Client: The target is an HTH luxR-type domain-containing protein from Candidatus Aquicultor, possibly just one domain of it. The site spans its first helix and a neighbouring patch of loops and helices.

The target sequence is MRIQELTLAKERSRIAKEILSVVMKADICDELLRQITAPDNLEELTSKEKKILALMARGYTNEEIANELWIGLKTVKTHVSNILRKLGQRNRVQAVMCALKRGLVEIGSE

The starting binder, a minibinder of 83 residues, is SDAERRELRLFAWIGYELVQQAANNASSDGFRSLRADLRRRLVSAGRAALREADRYGPDDPEIQFDRRESDPILDALAREEAQ

Modelled complex:
């Protein structure tokens, strides 16, 4: 690995840690968790939904998820909508942030 | 690589969301606002994420649109905090 590539990798790791730190400590995430009834009141994500959420947390678009999983784009949109409903989040980015805080996904994981 | 491009896209998405949350809380009296220290943290984290996304994909349409919408908001919030 060239020095430039190592330096870029270290910068990306630092940025991911900064984002995670903000998400984990932000009152926004705490406030959203208060609005989300404890897991006792929310449906658990299915295995398919967890897989899709993991792809969302890796920056995949719905089209890229459809291609990766060999399913239709409309089917992906339905799964994303169900994930948002189950996590009590208004958009996909908030769902990813909530998932990061709850330890359901990790930034940069394979 | 595709993985690097997707990671930069994720940084831009989160940065944009953090900036929007800071702006929403700065402008509303009819809704409980986040405290100024949390607003400052949101602005700082959002600014950092968008800057790093810019370094690695300045011509990516999905990253670029977030920058165009977020820069005026960030500038306005920074002026507020300087006072």
């Amino acid at each position: 690995m060239r020095i430039q590539e190592l330096t870029l990798a270290k910068e990306r790791s630092r940025i991911a840690k900064e984002i995670l730190s903000v998400v984990m400590k932000a009152d926004i995430c705490d406030e959203l968790l208060r609005q989300i009834t404890a897991p006792d009141n929310l449906e658990e994500l299915t295995s398919k939904e967890k897989k899709i959420l993991a792809l969302m947390a890796r920056g995949y678009t719905n089209e890229e998820i459809a291609n990766e999983l060999w399913i239709g784009l409309k089917t992906v949109k339905t799964h994303v909508s169900n994930i948002l409903r189950k996590l009590g989040q208004r958009n996909r980015v908030q769902a990813v942030m909530c998932a990061l805080k709850r330890g359901l996904v990790e930034i940069g994981s394979e | 690589s595709d993985a690097e491009r997707r990671e930069l896209r994720l940084f831009a998405w989160i940065g944009y969301e953090l900036v929007q949350q800071a702006a929403n809380n700065a402008s509303s009296d009819g809704f409980r606002s986040l405290r100024a220290d949390l607003r400052r943290r949101l602005v700082s984290a959002g600014r950092a994420a968008l800057r790093e996304a810019d370094r690695y994909g300045p011509d990516d349409p999905e990253i670029q649109f977030d920058r165009r919408e977020s820069d005026p908001i960030l500038d306005a919030l920074a002026r507020e905090e300087a006072q």

Consultant: Every structure and outcome here comes from computational prediction, not from an assay. Each candidate carries substitutions in the binder and is compared with the reference, the best design so far.

Client: The first candidate has aspartate in place of Trp13, which packs on target Gly59, Thr61 and Val93, and glutamine in place of Arg35, which has no steady contact. Is complex formation favoured or disfavoured?

Consultant: Disfavoured, the predictions say, and no reliable pose emerges. Losing the large ring may matter, but the substitutions are not separated.

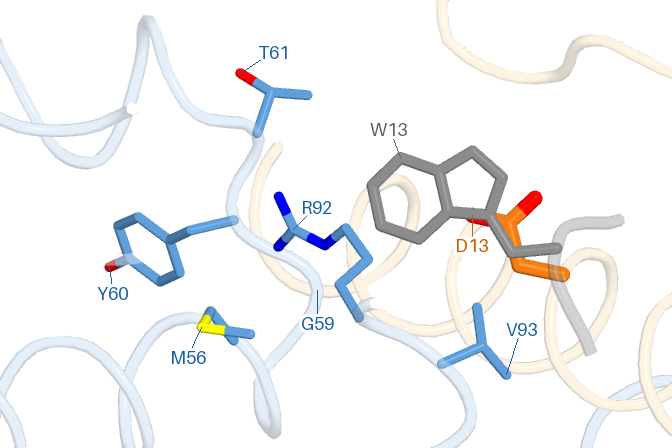
Aspartate in place of Trp13 near target Gly59, Thr61 and Val93, with the old side chain gray, the new orange and target residues blue. The close-ups each come from a single predicted structure, whose polar contacts are dashed; only those that persist from model to model count as bonds in the text.

Client: Will leucine in place of Ala48, which has no steady contact, let the binder engage more strongly?

Consultant: No, about as strongly in the model. Leucine reaches target Ile15, but that hydrophobic contact apparently adds little. Alanine stays.

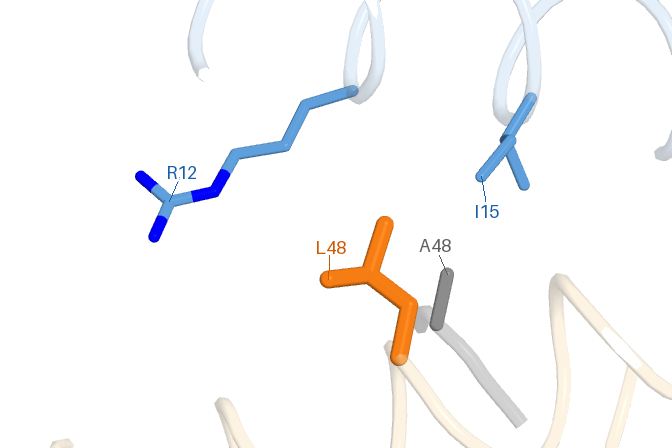
Leucine in place of Ala48 near target Arg12 and Ile15, with the old binder laid onto the new pose.

Client: Phe11 packs on target Ala16, Ile19 and Ile107. With tryptophan in its place, is binding more or less avid?

Consultant: Apparently neither; predicted binding looks unchanged. The larger ring trades target Ile19 for Leu20, probably an even exchange. Phenylalanine stays.

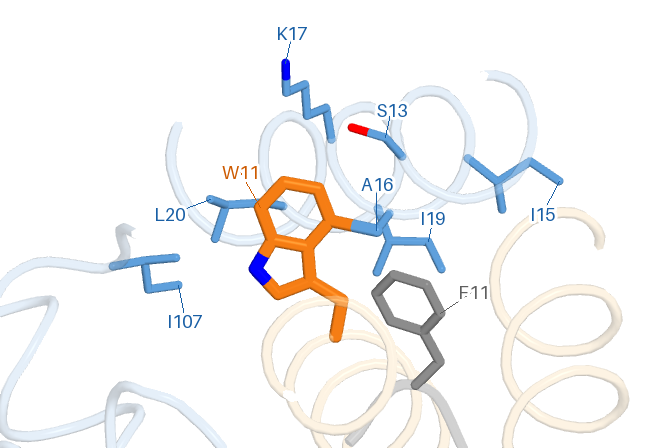
Tryptophan in place of Phe11 among target Ala16, Ile19, Leu20 and Ile107.

Client: Take serine in place of Ala48, tryptophan in place of Glu52 and asparagine in place of Asp66. Only Glu52 has steady contact, lying on target Ile15 near Glu11. Is binding tighter or looser?

Consultant: Tighter, as modelled, making this the reference. Trp52 covers target Leu8, Glu11, Arg12 and Ile15, Ser48 hydrogen-bonds to target Glu18, and Asn66 makes no steady contact. Broader packing and relief of like-charge repulsion plausibly help, though the credit is shared.

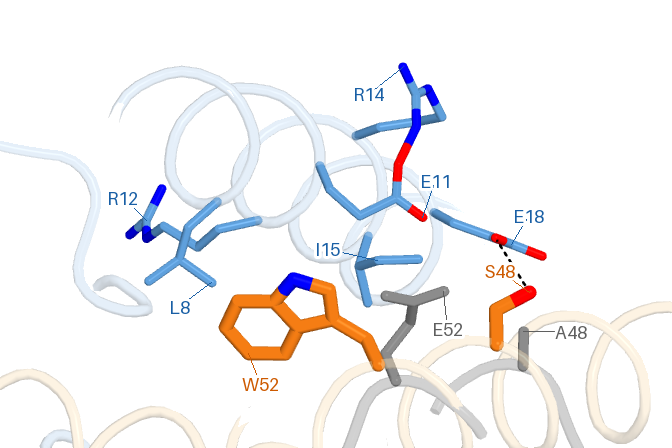
Tryptophan in place of Glu52 and serine in place of Ala48 along target Leu8, Glu11, Ile15 and Glu18.

Client: Consider methionine in place of Leu10, arginine in place of Trp13 and tyrosine in place of Phe31. Leu10 touches target Ala57, Gly59 and Ile107, Trp13 touches target Gly59, Thr61 and Val93, and Phe31 nothing steadily. Is the complex favoured?

Consultant: Disfavoured, by prediction. Met10 exchanges target Ile107 for Val96, Arg13 keeps only target Val93, and Tyr31 makes no steady contact. Binder Arg9 also loses its contacts, including a salt bridge to target Glu64. No single cause stands out.

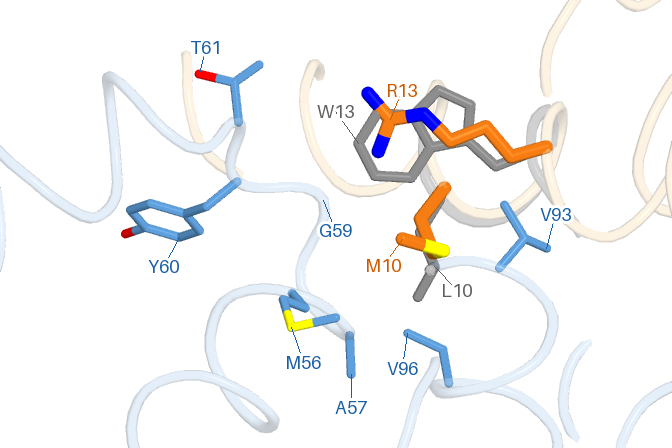
Arginine in place of Trp13 and methionine in place of Leu10 near target Gly59, Val93 and Val96.

Client: Will methionine in place of Phe31, a loop residue without steady target contact, strengthen engagement?

Consultant: No, the model has it engaging less strongly. Methionine makes no steady contact either, so the interface does not explain this.

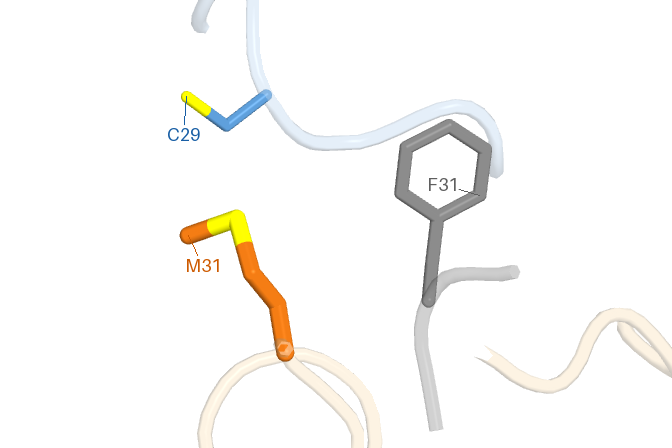
Methionine in place of Phe31 near target Cys29, with the old binder laid onto the new pose.

Client: Now aspartate in place of Trp13, still on target Gly59, Thr61 and Val93, comes with tyrosine in place of Leu42, which touches target Val22. More or less avid?

Consultant: More avid, it seems from the prediction, and both are carried forward. Asp13 keeps only target Val93, while Tyr42 spans target Val22 and Ile28. The longer reach may help, but neither substitution is isolated. Aspartate now has a different background and partner, and Trp13 appears dispensable here.

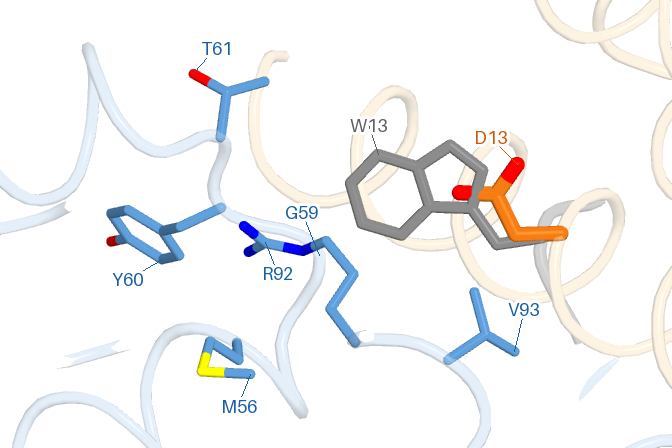
Aspartate in place of Trp13 near target Gly59, Thr61 and Val93.

Client: Tyr56 packs on target Leu8 and Glu11 and hydrogen-bonds to the latter. Does leucine in its place bind more tightly or loosely?

Consultant: More loosely, as computed. Leucine keeps only target Leu8, and binder Arg5 loses a salt bridge to target Glu64. Tyrosine's ring and hydroxyl probably suit this partly polar surface better.

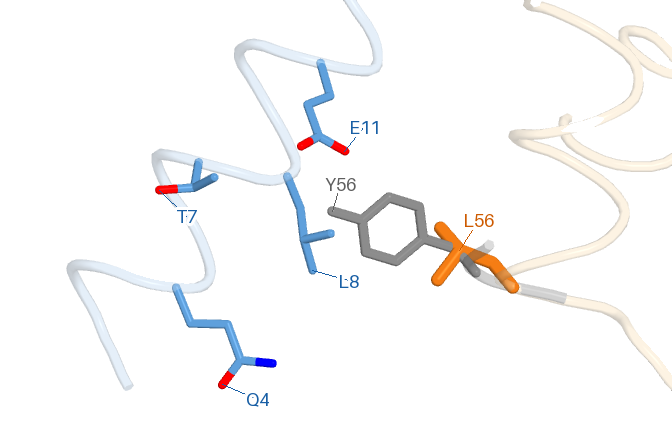
Leucine in place of Tyr56 beside target Leu8 and Glu11.

Client: Suppose leucine in place of Tyr56 joins asparagine in place of Gln21 and glutamine in place of Arg35. Gln21 grazes target Ile28, Gln94 and Met97; Arg35 has no steady contact. Favoured or disfavoured?

Consultant: Predicted to be disfavoured. Leu56 again misses target Glu11, which may suffice to explain it. Asn21 only brushes target Gln94 and Met97, and Gln35 makes no steady contact.

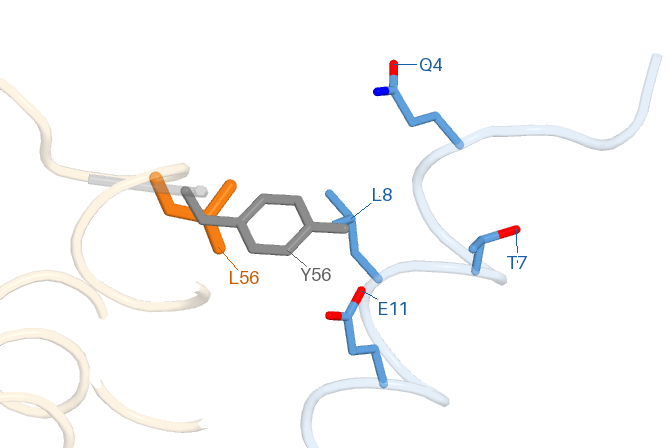
Leucine in place of Tyr56 near target Thr7, Leu8 and Glu11.

Client: Will arginine in place of that lightly contacting Gln21, alone, give stronger engagement?

Consultant: No, weaker engagement is expected. Arginine only skims target Gln94 and Met97, and such faint contacts offer no clear reason.

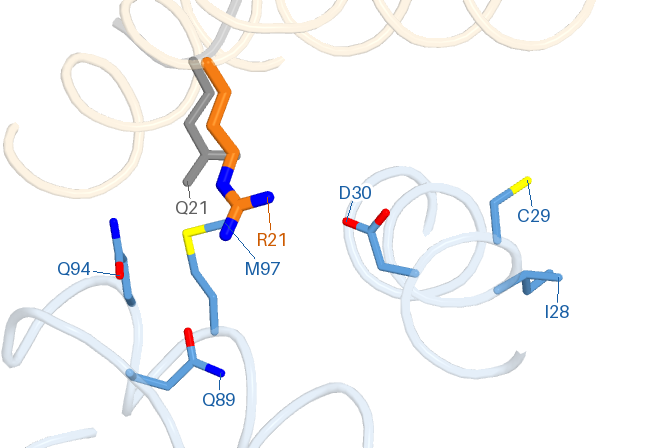
Arginine in place of Gln21 near target Ile28, Gln94 and Met97.

Client: Glu7 packs against target Arg12 and forms a salt bridge with it. With asparagine in its place, is binding more or less avid?

Consultant: Far more avid in the model, so this becomes the reference. Asn7 packs on target Arg12 and Gly108 and hydrogen-bonds to the backbone of target Ser109. Binder Leu10 and Phe11 gain target Ile107 and Gly108, respectively. The short, neutral amide seems to secure the target's tail, outweighing the lost salt bridge.

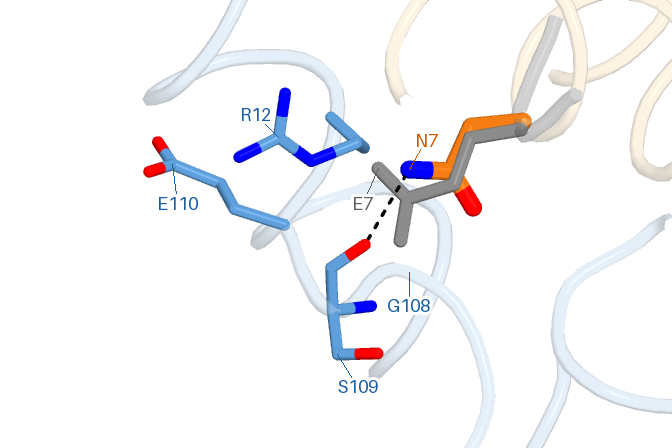
Asparagine in place of Glu7 beside target Arg12, Gly108 and Ser109.

Client: Glu17 lies on target Val93, Gln94 and Met97, hydrogen-bonding to Gln94. Is aspartate in its place tighter or looser?

Consultant: Neither; predicted binding is about the same. The shorter acid loses target Gln94, while binder Ile14 gains target Val93, perhaps compensating. Glutamate stays.

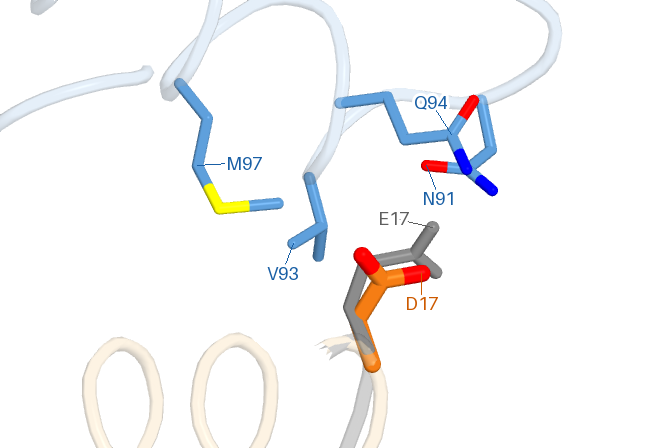
Aspartate in place of Glu17 near target Val93, Gln94 and Met97.

Client: What of glutamate in place of Asn7, which holds the tail, with tyrosine in place of Phe11, now touching target Arg12, Ile15, Ala16, Ile19, Ile107 and Gly108? Is complex formation favoured?

Consultant: Disfavoured, computationally. Glu7 regains the salt bridge but loses target Gly108 and Ser109, and Tyr11 also loses target Gly108. Undoing the asparagine could explain this, leaving tyrosine's share unclear.

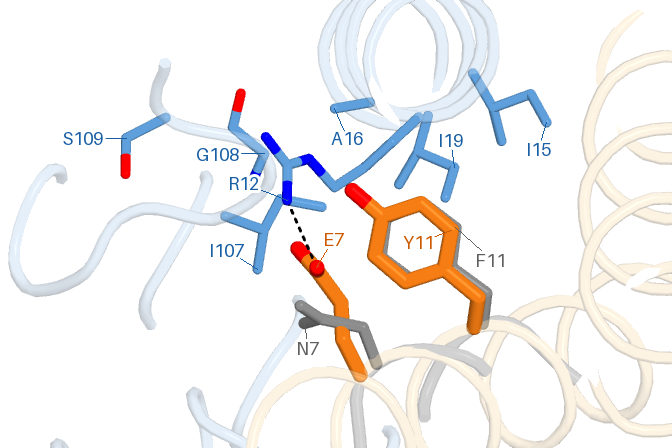
Tyrosine in place of Phe11 and glutamate in place of Asn7 near target Arg12, Ile107 and Ser109.

Client: Trp52 covers target Leu8, Glu11, Arg12 and Ile15 and hydrogen-bonds to that leucine's backbone. Will glutamate in its place engage more strongly?

Consultant: No, far less strongly, by prediction. Glutamate keeps only target Ile15, and binder Asn7 loses its contacts too. This isolates position 52, suggesting that the broad ring anchors the surrounding interface.

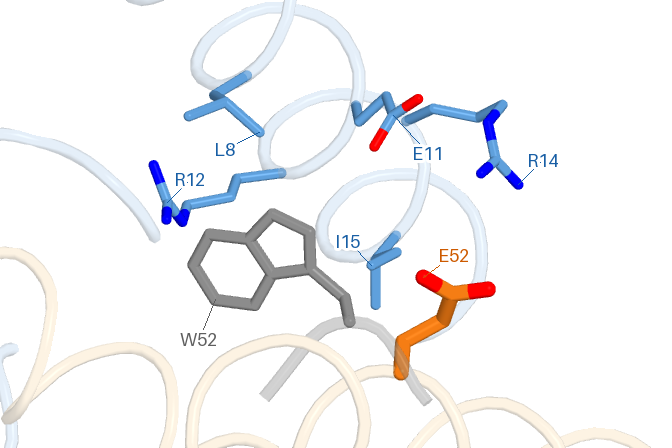
Glutamate in place of Trp52 against target Leu8, Glu11, Arg12 and Ile15.

Client: Take tyrosine in place of Phe11, leucine in place of Tyr56 and alanine in place of Gly57. The aromatics both lie against the target's first helix; Gly57 has no steady contact. More or less avid?

Consultant: Much less avid, the model suggests. Tyr11 loses target Ala16 and Gly108, Leu56 merely grazes target Leu8, and Ala57 makes no steady contact. Binder Asn7 loses its hydrogen bond as well. Several losses probably combine.

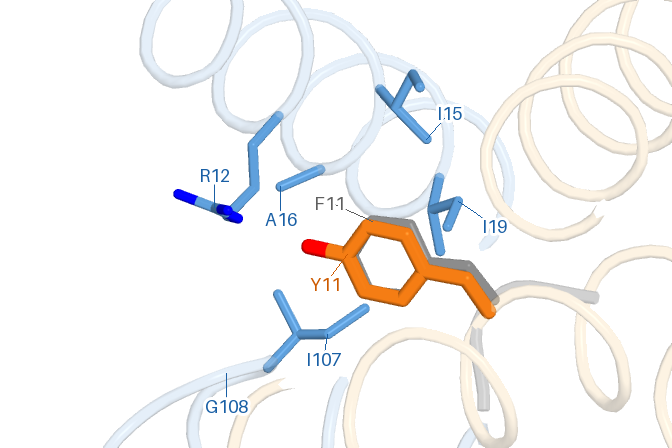
Tyrosine in place of Phe11 among target Ile15, Ala16, Ile19 and Gly108.

Client: Consider leucine in place of Phe11, leucine in place of Tyr42 and tyrosine in place of Trp52. Phe11 and Trp52 pack broadly on the target's first helix, and Tyr42 now touches target Val22 and Ala26. Tighter or looser?

Consultant: Far looser, as predicted. On the target, Leu11 keeps only Ile107, Leu42 only Val22, and Tyr52 loses Leu8. Binder Asn7 also detaches. Smaller side chains likely cover too little, though blame cannot be divided.

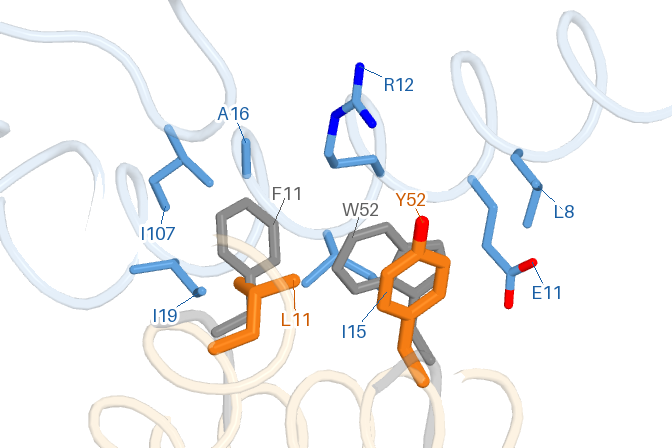
Leucine in place of Phe11 and tyrosine in place of Trp52 near target Leu8, Ile15 and Ile107.

Client: Is the complex favoured by phenylalanine in place of Glu4, which touches target Leu8, with histidine in place of Tyr42, on target Val22 and Ala26?

Consultant: Strongly disfavoured in the model, which finds no dependable pose. Histidine may suit that hydrophobic patch poorly, but either substitution could be responsible.

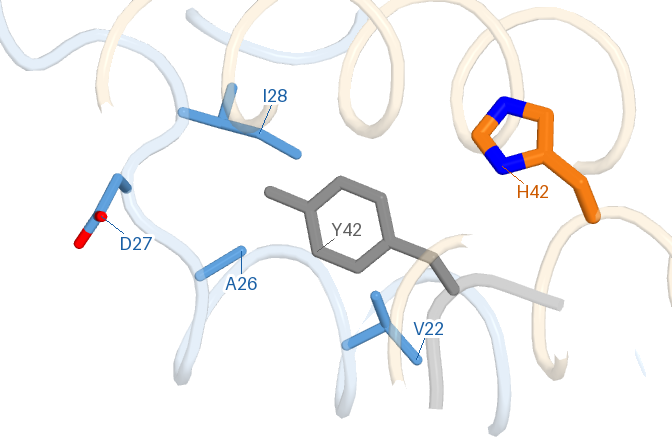
Histidine in place of Tyr42 near target Val22 and Ala26, with the variant laid onto the earlier pose.

Client: Take leucine in place of Glu4, histidine in place of Arg6 and isoleucine in place of Ser44. Glu4 touches target Leu8, Arg6 packs on target Gly59 and Tyr60 and pairs with Glu64, and Ser44 hydrogen-bonds to target Glu18. Stronger engagement?

Consultant: No, far weaker engagement is predicted, with no trustworthy pose. Removing polar partners for the target's glutamates is a plausible, unisolated cause.

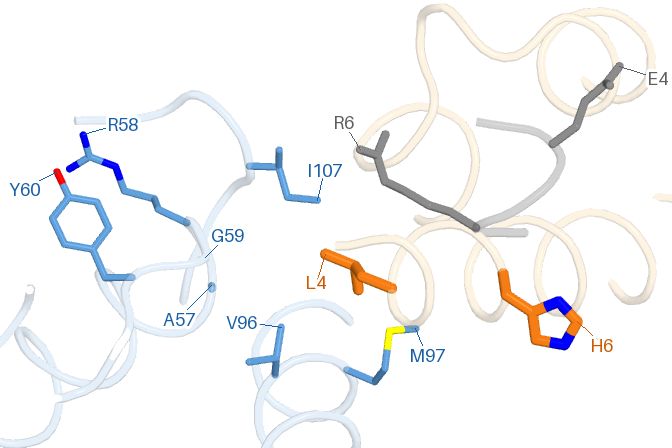
Histidine in place of Arg6 and leucine in place of Glu4, with target Gly59, Tyr60 and Ile107.

Client: Ala49 lightly touches target Ile15 and Ile19. With lysine in its place, is binding more or less avid?

Consultant: Far less avid by prediction, and the pose is uncertain. A long, charged side chain probably cannot fit against those isoleucines.

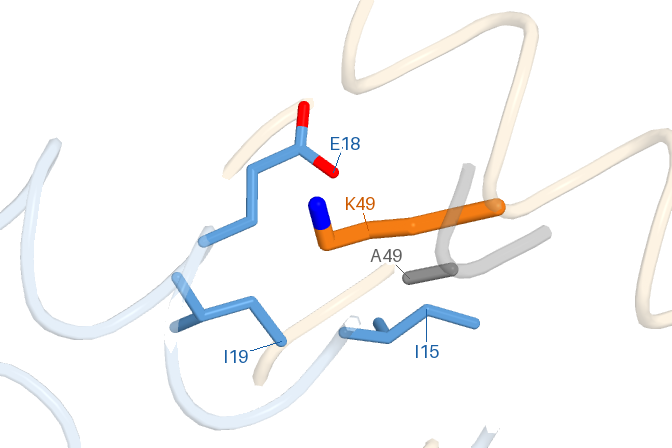
Lysine in place of Ala49 near target Ile15, Glu18 and Ile19, with the variant laid onto the earlier pose.

Client: Which design is best overall?

Consultant: The candidate that introduces Asn7, also carrying Asp13, Tyr42, Ser48, Trp52 and Asn66. It is predicted to bind far better than the start, with a confidently modelled interface.

Its sequence is SDAERRNLRLFADIGYELVQQAANNASSDGFRSLRADLRRRYVSAGRSALRWADRYGPDDPEIQFNRRESDPILDALAREEAQ

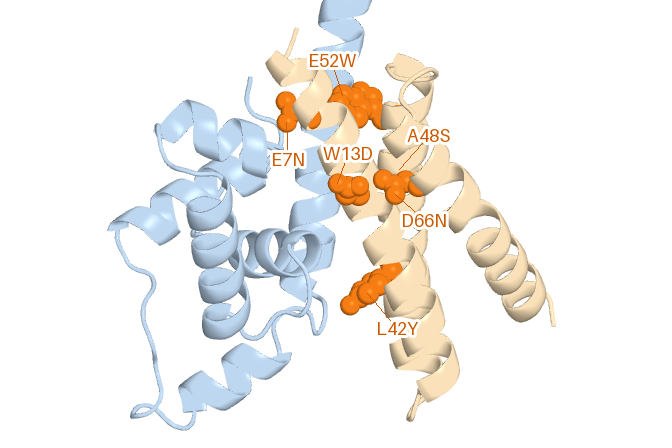
The whole final complex, with the target pale blue, the binder pale orange and side chains differing from the start as orange spheres.

Client: What does this target want from a binder?

Consultant: The predictions favour large aromatics along its first helix: binder Trp52 over target Leu8 to Ile15, Tyr56 bonding to target Glu11, and Phe11, or perhaps tryptophan, between that helix and target Ile107. They also favour a small amide at binder position 7 for the tail's backbone.

Less certainly, they support binder Tyr42 by target Val22, serines at 44 and 48 for target Glu18, and Arg6 for target Glu64. Binder position 17 accepts either acid, while 49 probably needs to stay small. Avoid glutamate at binder positions 7 and 52, leucine at 56, arginine at 21 and lysine at 49, and do not assume that Phe31 is free to change because it lacks steady contact.